The starting design is a 79-residue helical minibinder aimed at a putative metal-dependent hydrolase from Desulfosporosinus.

Target sequence: MDKIRYPIGQFNMSEDVGVEEIKDLITQIENLPHKLANSVGDLSIEQLDSSYREGGWTIRQVVHHIADTYINLHIRIRLAITEDKPTIKLFNQELWAELPDAQTLPVGISLNLIESLNIRLVTLIKSLSHSELNRQFRHPEAGDLNLKKAIGLYAWHGNHHLAHILNFRKSIGL

Starting design: QEGLTLSQRLRAAFRDALNAFLANPDEGSRELLRRLARAFDEYVSLSADNVFVAAAMLDKLSDEQRERVMRVLREAAAQ

Here is the predicted structure of the unmutated complex.
């Protein structure tokens, strides 16, 4: 396994996400904003603009990317609950990370955004019935995804990028 | 070609190498798939949607096809 790219391993799309797992996933989503803030709060401007690996995004871009990801999850969950298997709009993560705000804005902006988004996400997910957790959205390229698995994938993704930041810190003696 | 990022080009190349290996699993197609699997992994590691798209490519395979492909992918990852 490539520990640089997948420091916490890959997400297994073939395994179901059970209802009991949702409680742990909620805790992971709830704790992510604080962990992210702690991971970057003492980094200098030069460190924030360093890549977490060769060919990768800067730490700054990674933080803003996590915010973009949770914006999209916020929308996708609400669409799946309020519509019958809606097709979601894709976003191009590489192009979004190259936009001027992703490249230059202080990380605190997206740290605050992730915190607020995840408060709303956790509140909503806790209110969902088992039936609602099984509702789906359609990814136009990849097909249908139920909400339990989407929640698992996005919780993993947040921790996946947190681990990239933590490994960067280790690499520079922090 | 309009709007194609490096990730989109890598995804297309990986899909082509996958199909070529499945059609004719010789050493040439195996090696091409192995090399593109390493490059494609950059694409998959970027975001949650990339993980979902990669899984969907593999879901279309029979169990036999998936096992053959997964052996090559595991070998690429071990390097």
């Amino acid at each position: 396994m490539d520990k640089i790219r997948y420091p916490i391993g890959q997400f297994n799309m073939s395994e179901d996400v059970g209802v009991e797992e949702i409680k742990d996933l909620i805790t992971q989503i709830e704790n992510l904003p604080h962990k992210l803030a702690n991971s970057v709060g003492d980094l200098s401007i030069e460190q924030l603009d360093s890549s977490y690996r060769e060919g990768g995004w800067t730490i700054r871009q990674v933080v803003h990317h996590i915010a973009d990801t949770y914006i999209n999850l916020h929308i996708r969950i609400r669409l799946a609950i309020t519509e019958d298997k809606p097709t979601i709009k894709l976003f191009n993560q590489e192009l979004w990370a190259e936009l001027p705000d992703a490249q230059t804005l202080p990380v605190g902006i997206s740290l605050n955004l992730i915190e607020s988004l995840n408060i709303r996400l956790v509140t909503l997910i806790k209110s969902l019935s088992h039936s609602e957790l099984n509702r789906q959205f359609r990814h136009p390229e990849a097909g249908d995804l139920n909400l339990k698995k989407a929640i698992g994938l996005y919780a993993w993704h947040g921790n996946h990028h947190l681990a990239h930041i933590l490994n960067f810190r280790k690499s520079i003696g922090l | 070609q309009e709007g194609l990022t490096l990730s989109q080009r890598l995804r297309a190349a990986f899909r082509d190498a996958l199909n070529a290996f499945l059609a004719n699993p010789d050493e040439g197609s195996r090696e091409l798939l192995r090399r593109l699997a390493r490059a494609f992994d950059e694409y998959v590691s970027l975001s949650a949607d990339n993980v979902f798209v990669a899984a969907a490519m593999l879901d279309k395979l029979s169990d036999e096809q998936r096992e053959r492909v997964m052996r090559v992918l595991r070998e690429a990852a071990a390097q």

The binder docks mainly through its second and third helices. Its Leu46 rests on the target's Trp57 and Glu94, while its Ala48, Val51 and Phe52 cover a largely hydrophobic surface including the target's Leu153, Trp156 and Leu145. Salt bridges join binder Arg11 to target Glu141 and binder Asp49 to target Arg76. Every structure and binding effect here is computed, not measured.

The first trial puts aspartate in place of the binder's Ala48, which sits against the target's Leu153, Tyr154 and His157. Predicted affinity stands below that of the starting design, the current lead. The variant has no reliable placement; in this arrangement, a carboxylate may be enclosed without adequate polar partners.

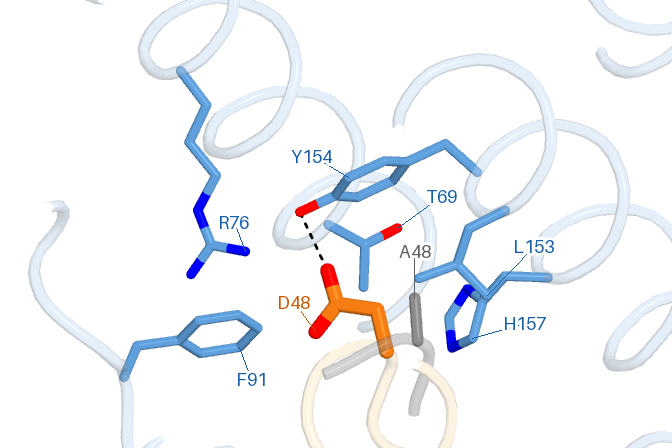
Aspartate (orange) in place of Ala48 (gray), with target residues (blue) including Arg76, Leu153, Tyr154 and His157. Only one of the repeated predictions is pictured each time, with dashes for its possible hydrogen bonds; some don't hold up in repeat predictions, and the text doesn't count them.

Next comes glutamate in place of Arg38, in helix 2, which only grazes the target's Arg5. This leaves an equally good predicted binder, and the lead is unchanged. Glutamate also just brushes Arg5, probably too loosely for charge to matter.

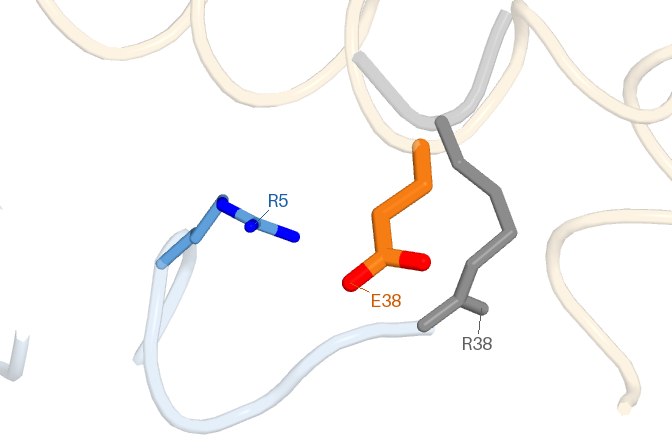
Glutamate in place of Arg38, with the target's Arg5.

The third trial tests proline in place of Leu46, which ends helix 2 and, besides its side-chain packing, makes backbone hydrogen bonds to the target's His65 and His161. Our model estimates diminished binding. No dependable pose emerges, plausibly because proline constrains the backbone and cannot reach as far as leucine.

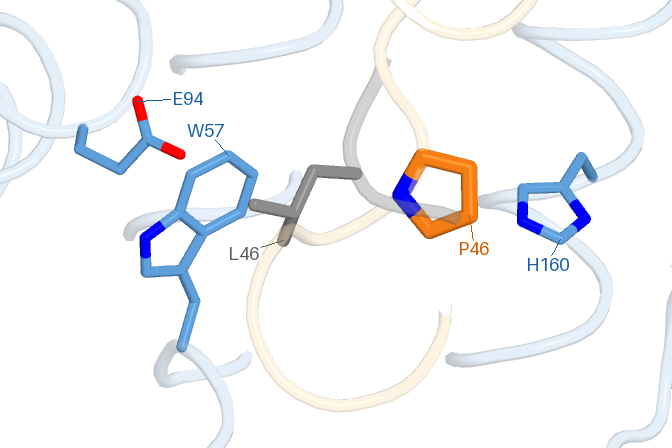
Proline in place of Leu46, with the target's Trp57, Glu94 and His160.

The following edit is glycine in place of Phe52, whose ring lies on the target's Met13, His139, Ala142 and Leu145. It likely disfavors complex formation. The docking becomes uncertain, and the probable cost is an uncovered hydrophobic patch and a floppier helix 3.

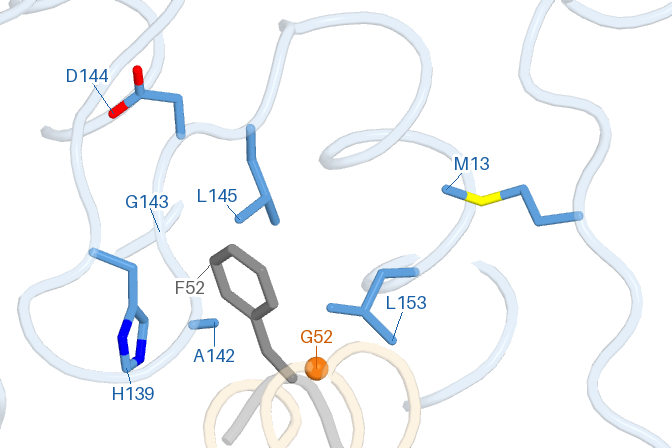
Glycine in place of Phe52, with the target's Met13, His139, Ala142 and Leu145.

The fifth trial combines arginine in place of that same Phe52 with leucine in place of Val44, which lightly touches the target's Tyr6. Predicted binding trails the current lead's by a wide margin, with no trustworthy pose. A charge may suit the Phe52 patch poorly, but the two edits cannot be separated.

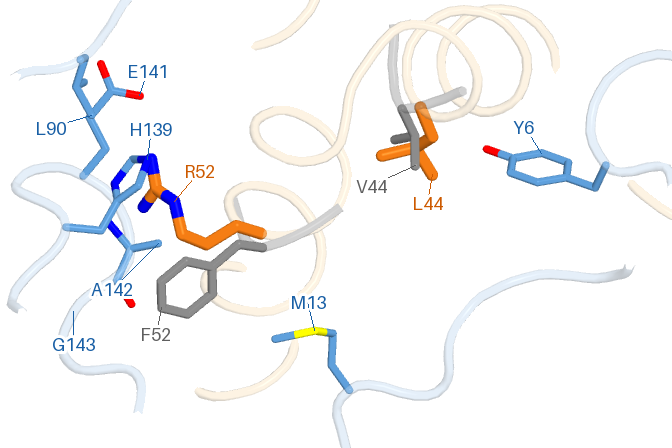
Arginine in place of Phe52 and leucine in place of Val44, overlaid on the earlier pose with the target's Tyr6, Met13 and His139.

Then comes glutamate in place of Gln8, a helix 1 residue with no lasting target contact. Should the binder carry it, affinity is expected to hold steady, so the starting design remains the lead. Glu8 skims the target's Asn92 and Glu94, apparently too peripherally to count.

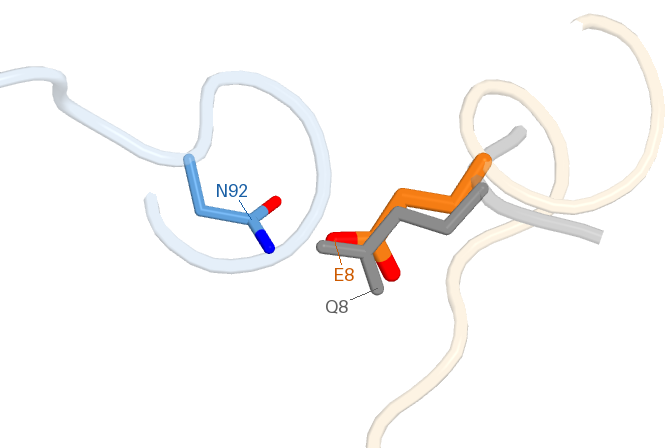
Glutamate in place of Gln8, with the target's Asn92.

The seventh trial pairs arginine in place of Val53, at the edge of the target's His139, Glu141 and Ala142, with glutamate in place of Ala77, which has no stable contact from helix 4. Predicted affinity stands far above the current lead's, and both edits are carried forward. Binder Arg53 forms a salt bridge with Glu141, while Glu77 stays free. The pose also shifts: binder Asp41 trades the target's Arg5 for the target's Arg53 and gains a hydrogen bond to its His160. Either the new bridge or the reseating could explain the gain, and neither edit is isolated.

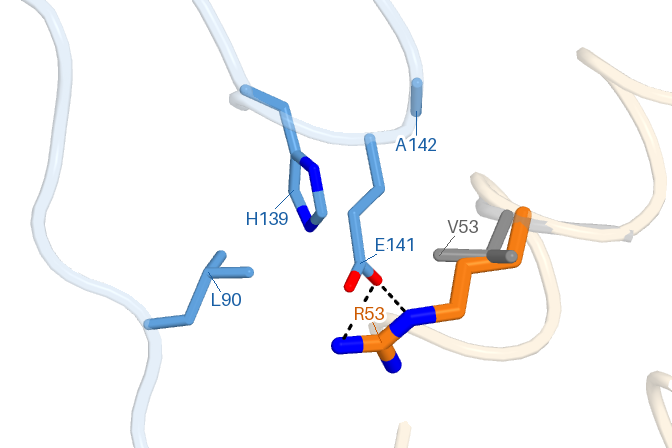
Arginine in place of Val53, with the target's Leu90, His139, Glu141 and Ala142.

The next trial installs threonine in place of Arg11, glutamate in place of Asp41, methionine in place of Leu46 and tyrosine in place of Ala48. The outgoing residues engage, respectively, the target's Glu141; Arg53, His160 and His164; Trp57 and Glu94; and Leu153, Tyr154 and His157. The set leaves a much weaker predicted binder that cannot be placed reliably. A lost salt bridge or crowding by tyrosine could contribute, though no single edit can be blamed.

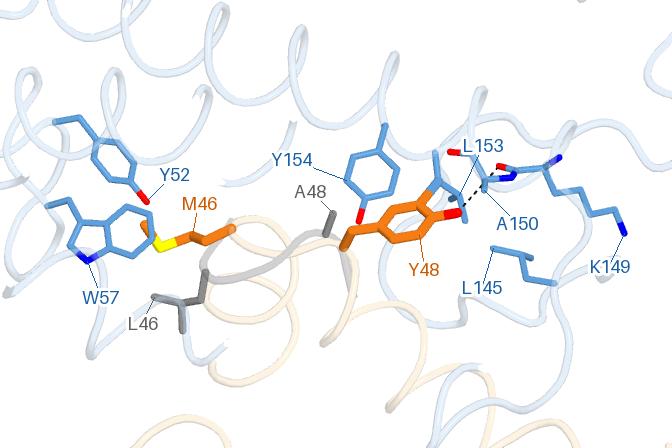
Tyrosine in place of Ala48 and methionine in place of Leu46, with the target's Trp57, Leu153 and Tyr154.

The ninth trial puts aspartate in place of Leu46, the partner of the target's Trp57 and Glu94. Our model estimates reduced binding. Asp46 does find a hydrogen bond to the target's Tyr52 and a salt bridge to its Arg53. However, the pose moves, binder Asp41 loses its own bridge to that arginine, and helix 1 loses backbone hydrogen bonds to Glu94. The new polar contacts seem not to repay those losses and the cost of stripping water from a carboxylate.

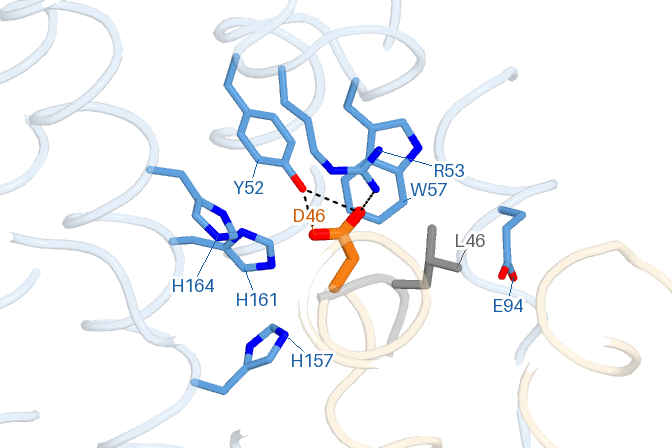
Aspartate in place of Leu46, with the target's Tyr52, Arg53, Trp57 and Glu94.

The tenth trial tests aspartate in place of Ala48 on the current lead, where the alanine still meets the target's Leu153, Tyr154 and His157. The edit likely favors complex formation, and it is kept. In a shifted pose, Asp48 packs against the target's Thr69, hydrogen-bonds to its Asn72 and Tyr154, and forms a salt bridge with its Arg76. Binder Phe40 also gains the target's Trp156. Since the same edit was unfavorable in the first trial, the intervening changes at 53 and 77 may allow a seating where the carboxylate finds partners.

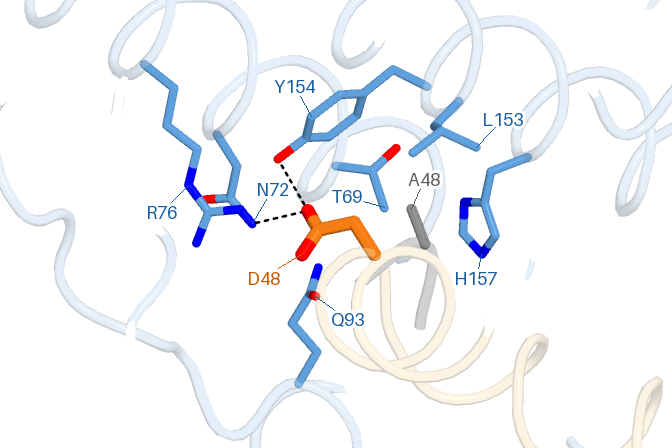
Aspartate in place of Ala48, with the target's Thr69, Asn72, Arg76, Gln93 and Tyr154.

Next come phenylalanine in place of Val44, glycine in place of Asp48, tyrosine in place of Asp59 and methionine in place of Leu73. Val44 lies on the target's Trp156 and His160, Asp48 holds the polar network just described, Asp59 pairs with the target's Lys149, and Leu73 touches its Ile8. Computed binding falls far short of the current lead's, without a settled pose. Removing both carboxylates is a plausible cause, although the bulk at 44 may also matter.

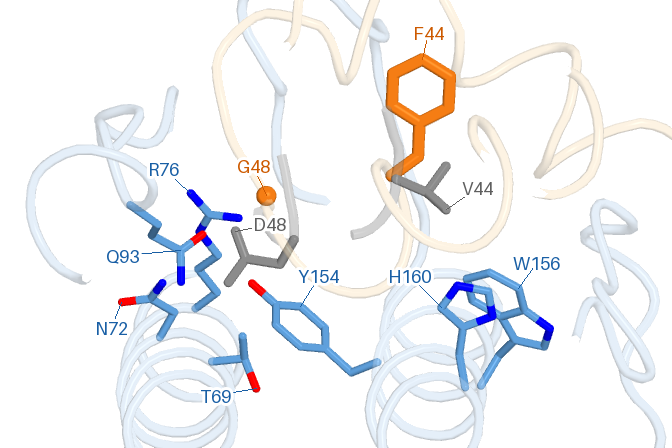
Glycine in place of Asp48 and phenylalanine in place of Val44, overlaid on the earlier pose with the target's Asn72, Arg76, Tyr154 and Trp156.

The twelfth trial tries methionine in place of Ala76, in helix 4, which makes only glancing contact with the target's Arg5 and Tyr6. With this edit, affinity is predicted to fall sharply. Met76 settles on Tyr6, but binder Phe40, Asp41 and Asp49 lose contacts with the target's Trp156, Arg53 and Phe91, respectively. The longer side chain may act as a wedge that loosens the central interface.

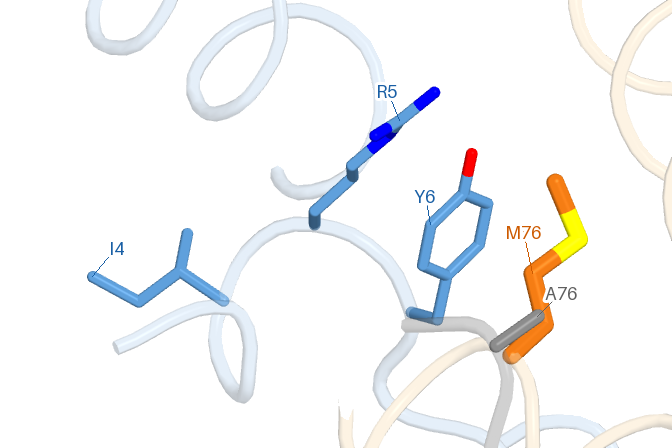
Methionine in place of Ala76, with the target's Ile4, Arg5 and Tyr6.

The following trial brings glutamate in place of Arg38, isoleucine in place of Phe52, valine in place of Arg53 and glutamate in place of Asp63. Arg38 now rests on the target's Tyr6, and Phe52 on its His139, Leu145, Ala150, Leu153 and Tyr154. Binder Arg53 pairs with target Glu141, and Asp63 has no steady partner. Predicted affinity stands above the current lead's, and all four edits are adopted. Ile52 keeps His139 and Leu145, Val53 gives up the salt bridge, and neither glutamate engages the target. Binder Asp48 gains a hydrogen bond to the target's Gln93, but the contacts do not clearly explain the improvement. The bridge from position 53 appears dispensable here.

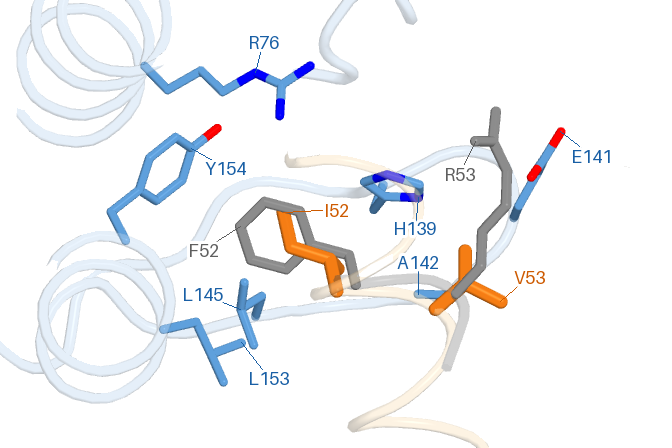
Isoleucine in place of Phe52 and valine in place of Arg53, with the target's His139, Glu141, Ala142 and Leu145.

Then comes glutamine in place of Ala12, in helix 1 and clear of the target. It leaves a weaker predicted binder. Gln12 makes no lasting contact either, so the interface offers no explanation.

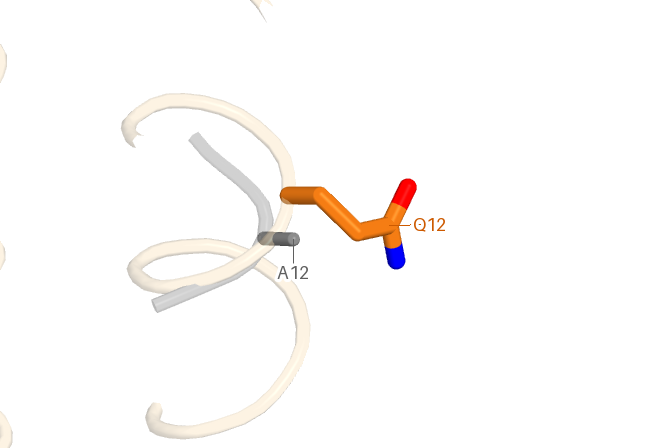
Glutamine in place of Ala12, with no target residue near enough to draw.

The fifteenth trial couples isoleucine in place of Leu46, against the target's Trp57 and Glu94, with tyrosine in place of Leu73, against its Ile8. Our model estimates greatly diminished binding. Ile46 keeps Trp57 and Tyr73 adds the target's Pro7, but the pose shifts, and binder Phe40 and Val44 both leave the target's Trp156. Either isoleucine's branching near the backbone or tyrosine's bulk could be displacing helix 2.

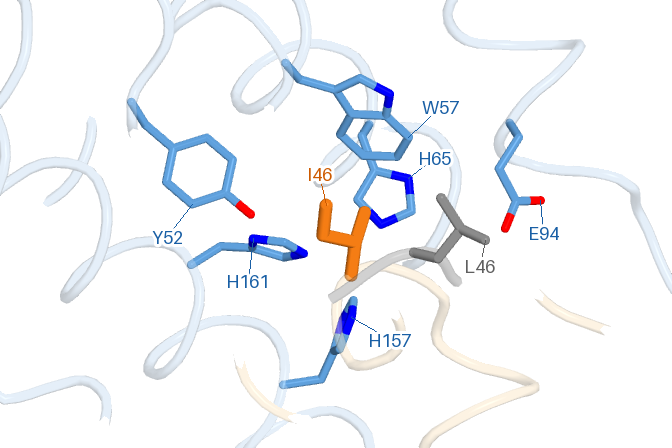
Isoleucine in place of Leu46, with the target's Trp57, His65, Glu94 and His161.

The best design overall comes from the thirteenth trial and is predicted to bind far better than the start. It differs by Glu38, Asp48, Ile52, Glu63 and Glu77.

Final design: QEGLTLSQRLRAAFRDALNAFLANPDEGSRELLRRLAEAFDEYVSLSDDNVIVAAAMLDKLSEEQRERVMRVLREAEAQ

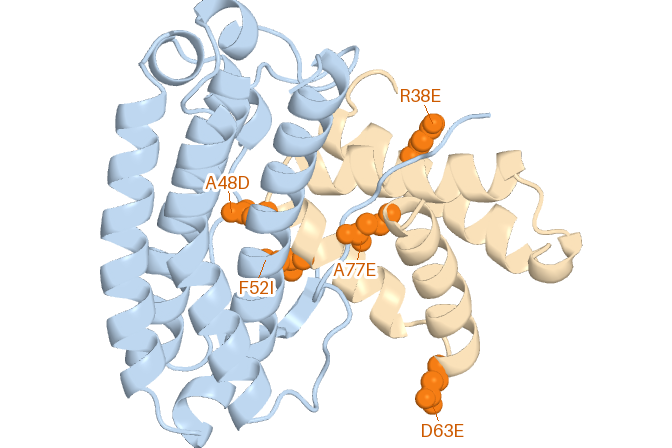
The final complex, with the target pale blue, the binder pale orange and the side chains that differ from the start as orange spheres.

For this target, the predictions favor a hydrophobic core flanked by well-partnered charges. Binder Phe40, Val44 and Val51 should cover the target's Trp156, with leucine at 46 against its Trp57 and a substantial nonpolar side chain at 52 against its His139 and Leu145. Aspartate is favored at 48 provided the pose lets it reach the target's Asn72, Gln93 and Tyr154. The final interface also pairs binder Arg11, Asp41, Asp49 and Asp59 with target Glu141, Arg53, Arg76 and Lys149, respectively, while binder Leu73 and Glu77 meet the target's Ile8.

The predictions argue against proline or aspartate at 46, glycine at 52, methionine at 76 and glutamine at 12. Arginine at 52 and tyrosine at 48 or 73 are suspect, though tested only alongside other edits. Above all, they disfavor gaining a local contact at the expense of the seating of helices 2 and 3.